The site on this helicase from Halanaerobacter jeridensis poses a mixed chemical problem. It presents a strand edge, whose backbone offers hydrogen bonds, beside a helical surface where aromatic and aliphatic side chains lie among charged ones. A binder must cover the nonpolar parts without stranding polar groups away from water. The structures and binding effects described here all come from computation, not experiment.

Target sequence: MLEAKWTKNPVGKSSLVNFNSKVASKSGFTRGLFISDSGYSEEALQTFSDGRKVRIILMTVQELAIIFEREINFKDAIYKKVRTFAERGEFYTNIMDL

Starting binder sequence: HPLSAKERLQRVLDDARRRLPRMSPETRRSNQPVVDLLQRALDELEEEEEEEEATLEATLRDDGGEKWIVRMVLNNGENPLPAPIQ

Folding the sequences together gives this model.
Amino acid sequence: MLEAKWTKNPVGKSSLVNFNSKVASKSGFTRGLFISDSGYSEEALQTFSDGRKVRIILMTVQELAIIFEREINFKDAIYKKVRTFAERGEFYTNIMDL
Amino acid sequence: HPLSAKERLQRVLDDARRRLPRMSPETRRSNQPVVDLLQRALDELEEEEEEEEATLEATLRDDGGEKWIVRMVLNNGENPLPAPIQ
Repeated sequence: MLEAKWTKNPVGKSSLVNFNSKVASKSGFTRGLFISDSGYSEEALQTFSDGRKVRIILMTVQELAIIFEREINFKDAIYKKVRTFAERGEFYTNIMDL
Repeated sequence: HPLSAKERLQRVLDDARRRLPRMSPETRRSNQPVVDLLQRALDELEEEEEEEEATLEATLRDDGGEKWIVRMVLNNGENPLPAPIQ
């Protein structure tokens, strides 16, 4: 059966874990930014941070579009995502909700 | 028709390039490397021709010297899994 060729593109938990591990293998001052066109699976968003040290921030291409359209400073947007995670414990917060 | 990842990325790039000259110098300096990264991602999609997904990794540095590793995954959107036939 070949139906699998036509399925899903949301980024799953394993891809985030893989990238987080790669980032963690670098210096302790290195952070990662993961950018997805199709978004992230609900499972990934809800469970990725459980029991691990998170070194990565998530973004979508749609968020990049908003950043450019509104002439937002990209670095400011990234640091606000980092701050929001530190303050609220929410692993991913869309730019529109910051 | 839904846009492909390539078409979506191209539209984002076109808008960004149109807006960059209007941004403050500080914002332009921050945002230009991201535009450059998106162009590299688009080039990867074109080089692989029939791939619906491309992965790109790059290093960005901010003004404070912090290093960011960026991974980008682009694809053509979402389709639900077909239901199995009973």

The starting minibinder, of 86 residues, lays its first two helices around target F68 and F74, while its second strand pairs with the target backbone from R31 to D37. Each variant is compared with the reference, the best design so far. Mutations are always in the binder.

## Variant 1: A16G and V34A

Together, A16G and V34A are expected to leave affinity about unchanged. Glycine at 16 in the first helix gives up most of alanine's contact with target F68, whereas A34 in the second helix still reaches target F68 and F74. The aromatic patch apparently tolerates smaller partners, but the starting design remains the reference.

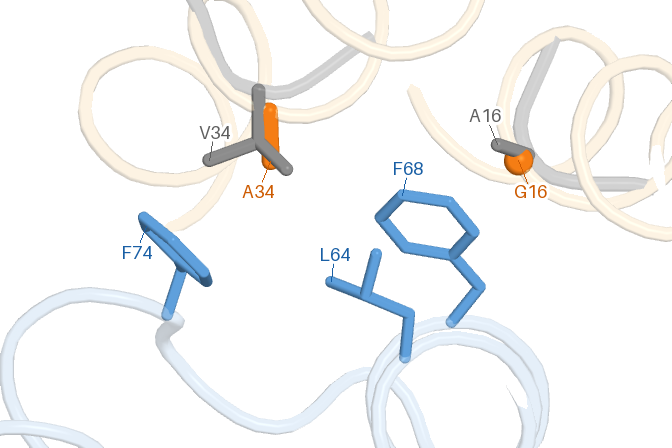
V34A and A16G beside target L64, F68 and F74, with old side chains gray, new ones orange and target residues blue. Each close-up shows one of several predicted models, with close polar atoms joined by dashes; the text follows the consensus of the predictions, so the two can differ.

## Variant 2: A16W and V70Y

A16W with V70Y is expected to reduce affinity. The tryptophan spreads over target L64, A65 and F68, and the tyrosine, on the pairing strand, trades target I35 for F74. Meanwhile binder V12 loses its packing and binder R8 its salt bridge to target D37. The large rings may displace more than they contribute.

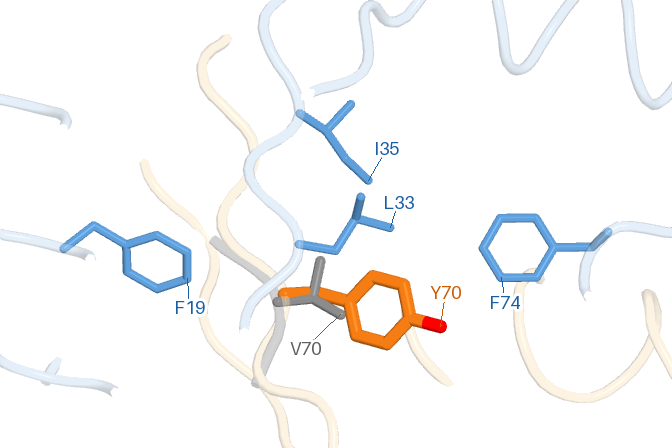
V70Y with target F19, L33, I35 and F74.

## Variant 3: D63E and V70I

No real change in affinity is predicted for D63E with V70I. The longer loop carboxylate loses the salt bridge to target K75, and isoleucine covers target L33 and I35 just as valine does. Both side chains are branched and suit a strand, so their similar behavior is unsurprising.

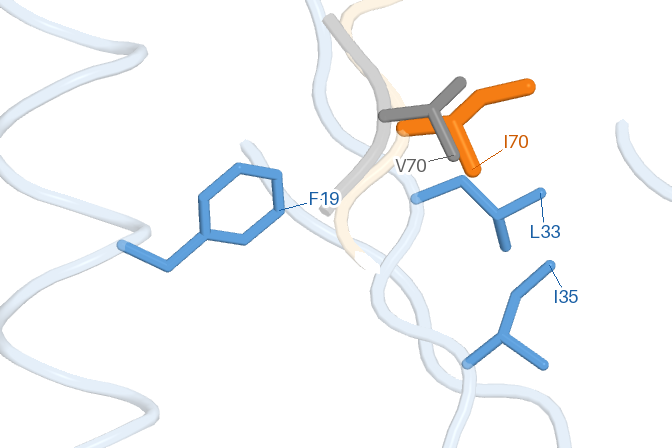
V70I with target F19, L33 and I35.

## Variant 4: E26R and K67E

The charge reversals E26R and K67E are expected to enhance affinity. In the second helix, a glutamate that only grazes target N73 becomes an arginine that forms a salt bridge with target D76. Position 67 loses its backbone hydrogen bond to target R31 and has no stable partner.

The binder also shifts, pairing its D62 with target K75 and hydrogen bonding its N75 to target D37 through backbone. Better charge complementarity is a plausible cause, though neither mutation is tested alone. Both are carried forward in the new reference.

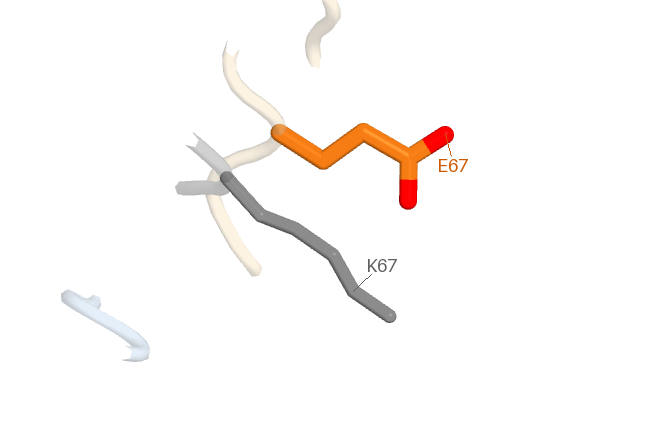
K67E, with no target residue near enough to draw.

## Variant 5: V34Y and R71F

With V34Y and R71F, predicted affinity holds about level. The binder shifts, and the tyrosine contacts target L33 and F74 instead of F68 and F74. On the strand, phenylalanine keeps arginine's packing on target F19 and F34. It forfeits a hydrogen bond to target N18 but removes a positive charge near target K22, effects that may offset each other.

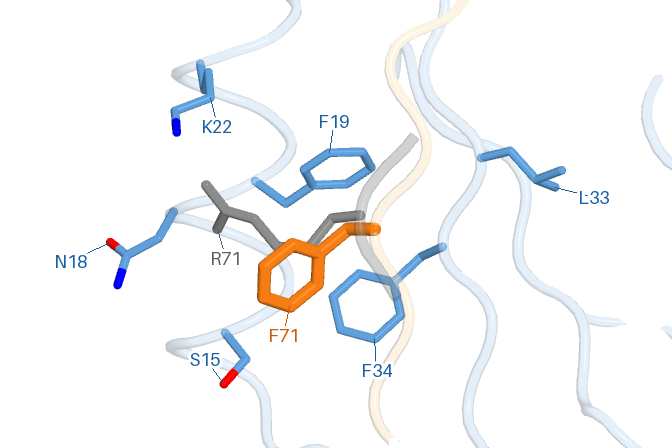
R71F with target S15, N18, F19, K22, L33 and F34.

## Variant 6: L38F and L81I

A drop in affinity is expected from L38F with L81I. Leucine 38 in the second helix only brushes target L64 and F68, whereas phenylalanine packs against target I35 and L64. However, binder M23 and V34 both lose target F68, suggesting that the ring disturbs neighboring packing. Loop position 81 has no lasting contact in either form.

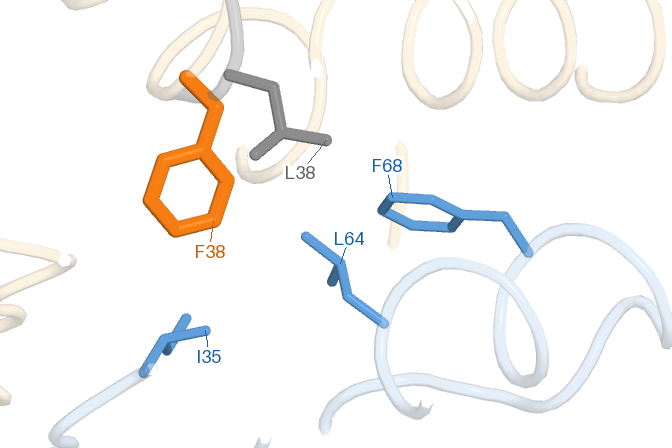
L38F with target I35, L64 and F68.

## Variant 7: R19L and L38V

R19L and L38V are expected to make little difference to affinity. Leucine at 19 in the first helix still rests on target E69, but cannot reproduce arginine's hydrogen bond to that backbone or its salt bridge with target E71. Position 38 stays marginal. These polar bonds seem dispensable here, perhaps because water competes for them.

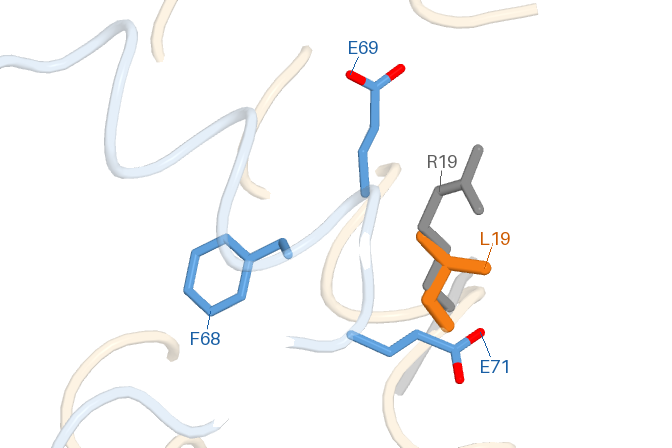
R19L with target F68, E69 and E71.

## Variant 8: L38R and I69T

The pair L38R and I69T is expected to reduce affinity sharply. Arginine brings a charge against the nonpolar target L64. Threonine preserves the strand's backbone bonds and packs on target F19 and V23, but loses isoleucine's contacts with target K26 and T30. The binder shifts and its V12 leaves target F68. Added polarity in hydrophobic surroundings could be costly at either position.

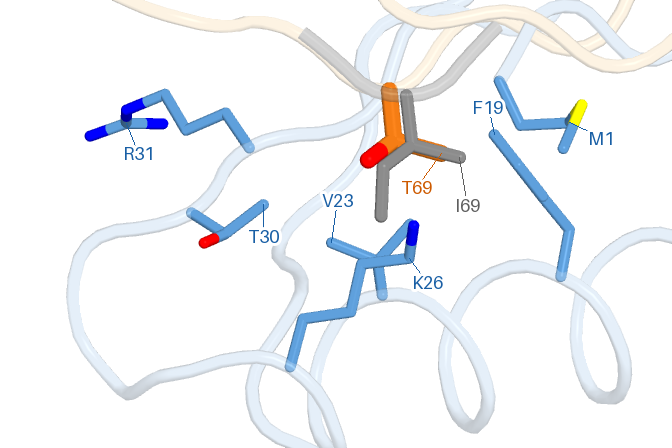
I69T with target M1, F19, V23, K26, T30 and R31.

## Variant 9: E78S and L81F

Affinity is predicted to stay much the same with E78S and L81F. Serine drops the glutamate's faint contacts with target W6, T7 and K8, while phenylalanine just reaches target W6. Both sit in the binder's terminal loop, probably too far out to matter much.

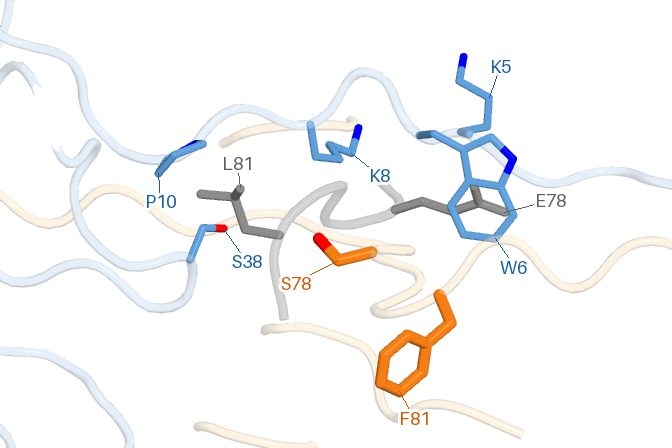
E78S and L81F with target K5, W6, K8, P10 and S38.

## Variant 10: R71M and P80S

Combining R71M with P80S is expected to reduce affinity. Methionine retains the strand pairing and the packing on target F19 and F34, but not the hydrogen bond to target N18. Serine only skims target W6, and binder D62 loses its salt bridge to target K75. Variant 5 loses both bonds without a predicted penalty, so they do not readily explain this outcome.

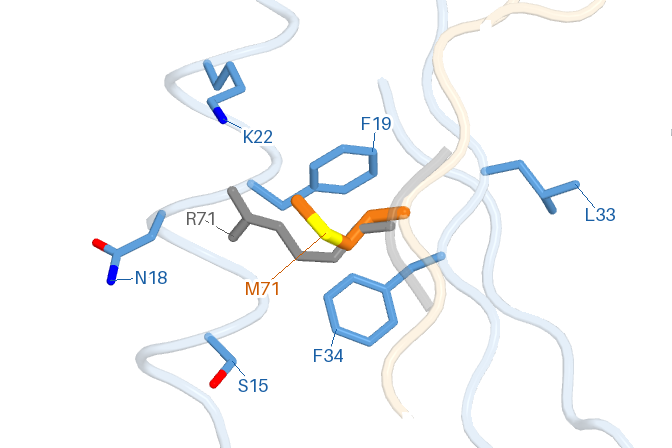
R71M with target S15, N18, F19, K22, L33 and F34.

## Variant 11: R71Q and L74H

Weaker binding is predicted for R71Q with L74H. Glutamine also stays on target F19 and F34 without bonding to target N18, while position 74, at the strand's end, moves from target D37 to W6. The binder shifts, its R19 loses target E71, and its M23 and V34 lose target F68. The cost may therefore lie partly in the helices.

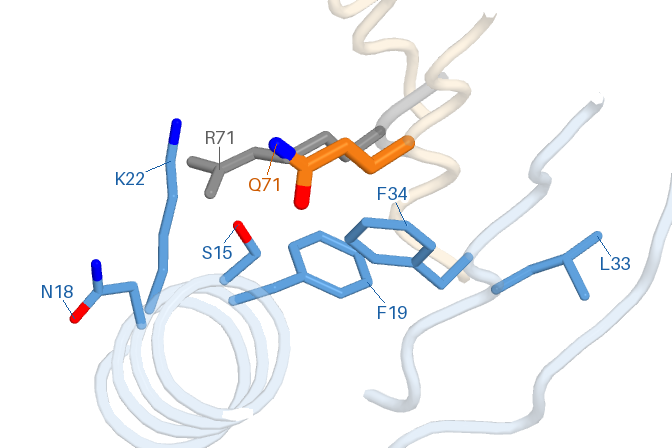
R71Q with target S15, N18, F19, K22, L33 and F34.

## Variant 12: E51K and L74A

E51K with L74A is expected to be roughly neutral for affinity. Loop position 51 has no regular target partner with either charge. Alanine keeps little of leucine's contact with target D37, while binder V34 and L38 gain target L64. A large side chain at 74 appears unnecessary.

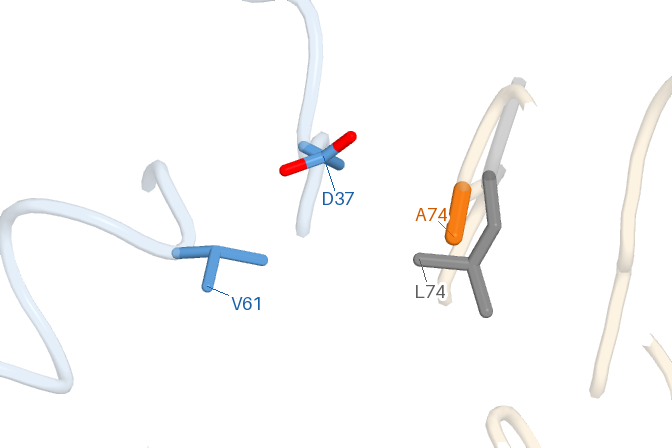
L74A with target D37 and V61.

## Variant 13: I69F and R71K

For I69F and R71K, the prediction is essentially unchanged affinity. Phenylalanine lies against target F19, K22, V23 and K26, although the backbone bond to target R31 is lost. Lysine keeps the packing on target F19 and F34 and gives up the bond to target N18. Position 69 thus seems able to hold a larger hydrophobic group, with no evident gain.

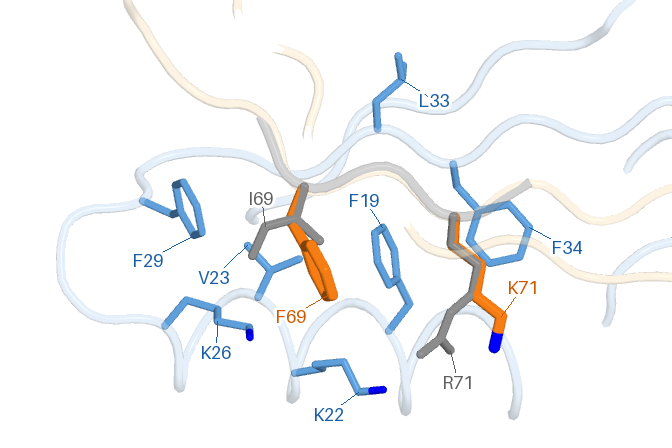
I69F and R71K with target F19, K22, V23, K26, F29, L33 and F34.

## Variant 14: L74E and E78L

L74E and E78L together are expected to reduce affinity. Neither new side chain holds a contact with the target, and the salt bridges from binder R19 and D62 disappear. A glutamate replacing the leucine beside target D37 may be repelled, which would fit the tolerance of alanine there, but the loop mutation could also contribute.

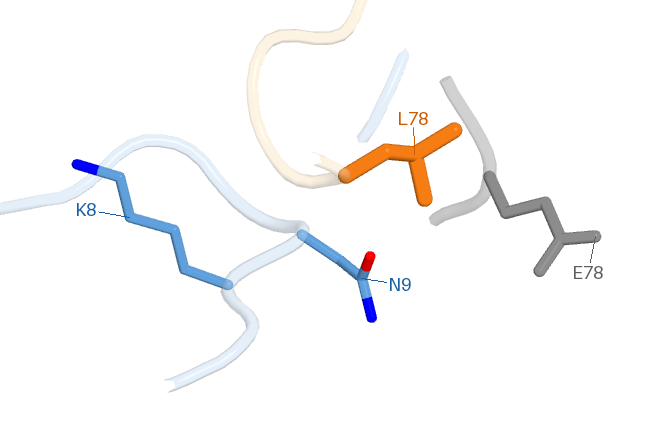
E78L with target K8 and N9, the old binder superimposed on the new pose.

## Variant 15: A16L and R19L

A large loss of affinity is expected when A16L accompanies R19L. Leucine 16 packs on target L64 and F68, and leucine 19 on target F68 and E69, without arginine's polar bonds. The binder shifts, and its V12 moves from target A65 and F68 to V61. Since R19L is tolerated in variant 7, suspicion falls on bulk at 16, or on the combination. Tryptophan at 16 coincides with the same lost V12 contacts.

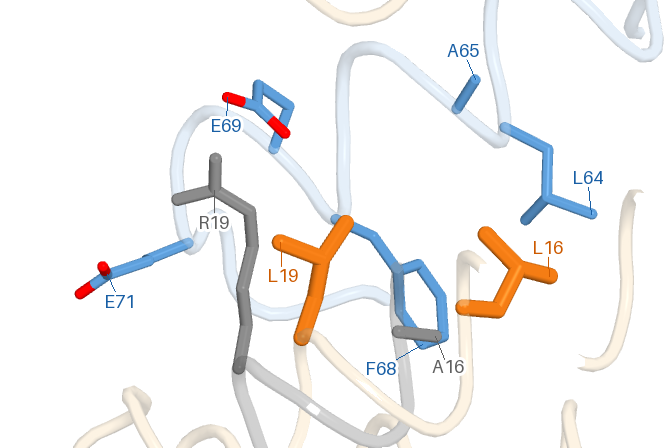
R19L and A16L with target L64, A65, F68, E69 and E71.

## Variant 16: M72R and P80K

Introducing M72R and P80K is expected to reduce affinity. Methionine on the pairing strand covers target I35, whereas arginine finds no stable partner, and position 80 remains out of contact. The binder shifts, and its M23 and V34 lose target F68. Exchanging a hydrophobic contact for an unpaired charge is a likely cost.

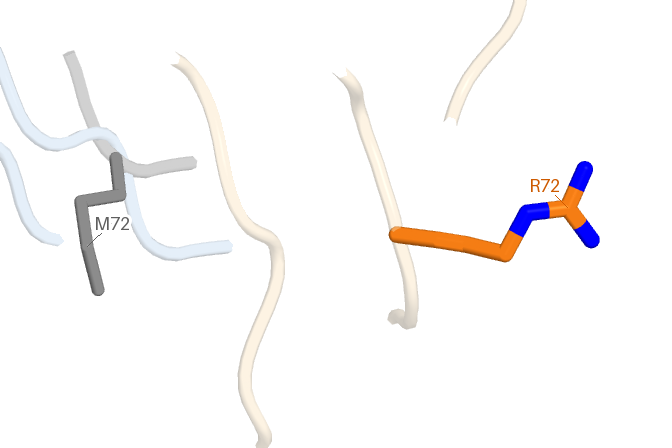
M72R, the old binder superimposed on the new pose, with no target residue near enough to draw.

## Variant 17: V12I and V34A

V12I with V34A is expected to enhance affinity. Isoleucine in the first helix keeps valine's partners, target A65 and F68, with an extra carbon to cover them, and alanine still meets target F68 and F74. Elsewhere, binder W68 gains target L33, and binder D62 and W68 hydrogen bond to target Y79, although D62 loses target K75.

V34A also appears in the neutral variant 1, which hints at a role for isoleucine, but the backgrounds differ and neither mutation is isolated. Both are carried forward.

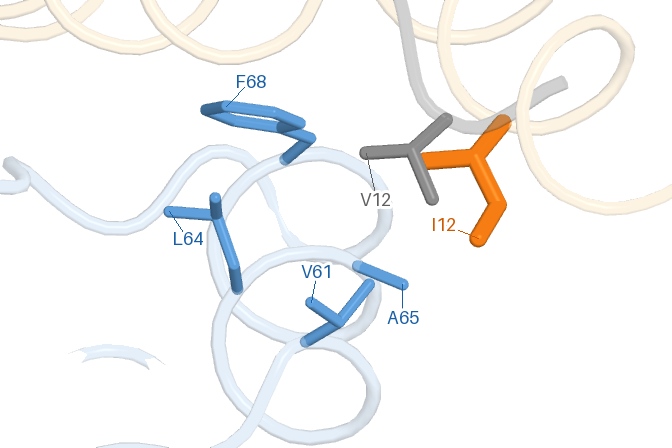
V12I with target V61, L64, A65 and F68.

## The resulting design

Variant 17 is the best overall, carrying V12I, E26R, V34A and K67E. It is predicted to bind far better than the start, with a confidently modelled interface. Here binder E67 hydrogen bonds to target T30 and regains the backbone bond to target R31.

Final binder sequence: HPLSAKERLQRILDDARRRLPRMSPRTRRSNQPAVDLLQRALDELEEEEEEEEATLEATLRDDGGEEWIVRMVLNNGENPLPAPIQ

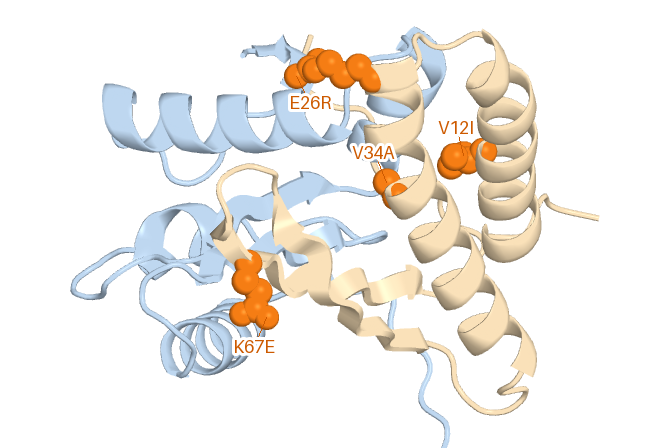
The final complex, with the target pale blue, the binder pale orange and side chains that differ from the start as orange spheres.

## What the target asks of a binder

The predictions favor a strand paired with the target backbone from R31 to D37 and lined with nonpolar side chains. Binder W68 covers target L33, I57, I78 and Y79. Position 69 suits isoleucine or phenylalanine against target F19, position 70 valine or isoleucine against target L33 and I35, and position 72 methionine against target I35. At 71, arginine, lysine and phenylalanine all appear acceptable over target F19 and F34.

Around target F68 and F74, the predictions favor compact helical residues: isoleucine at binder position 12, alanine at 16 and 34, and valine at 35. Binder S30 and N31 supply hydrogen bonds along target I72 to K75. At the rim, binder R26 pairs with target D76, while the salt bridges from binder R19 and D63 seem expendable.

The features to avoid, each inferred from paired mutations, are bulk at binder position 16, phenylalanine or arginine at 38, polar replacements at 69 and 72, and an acid at 74 beside target D37. New contacts appear to bring little when they come at the expense of existing packing on target F68.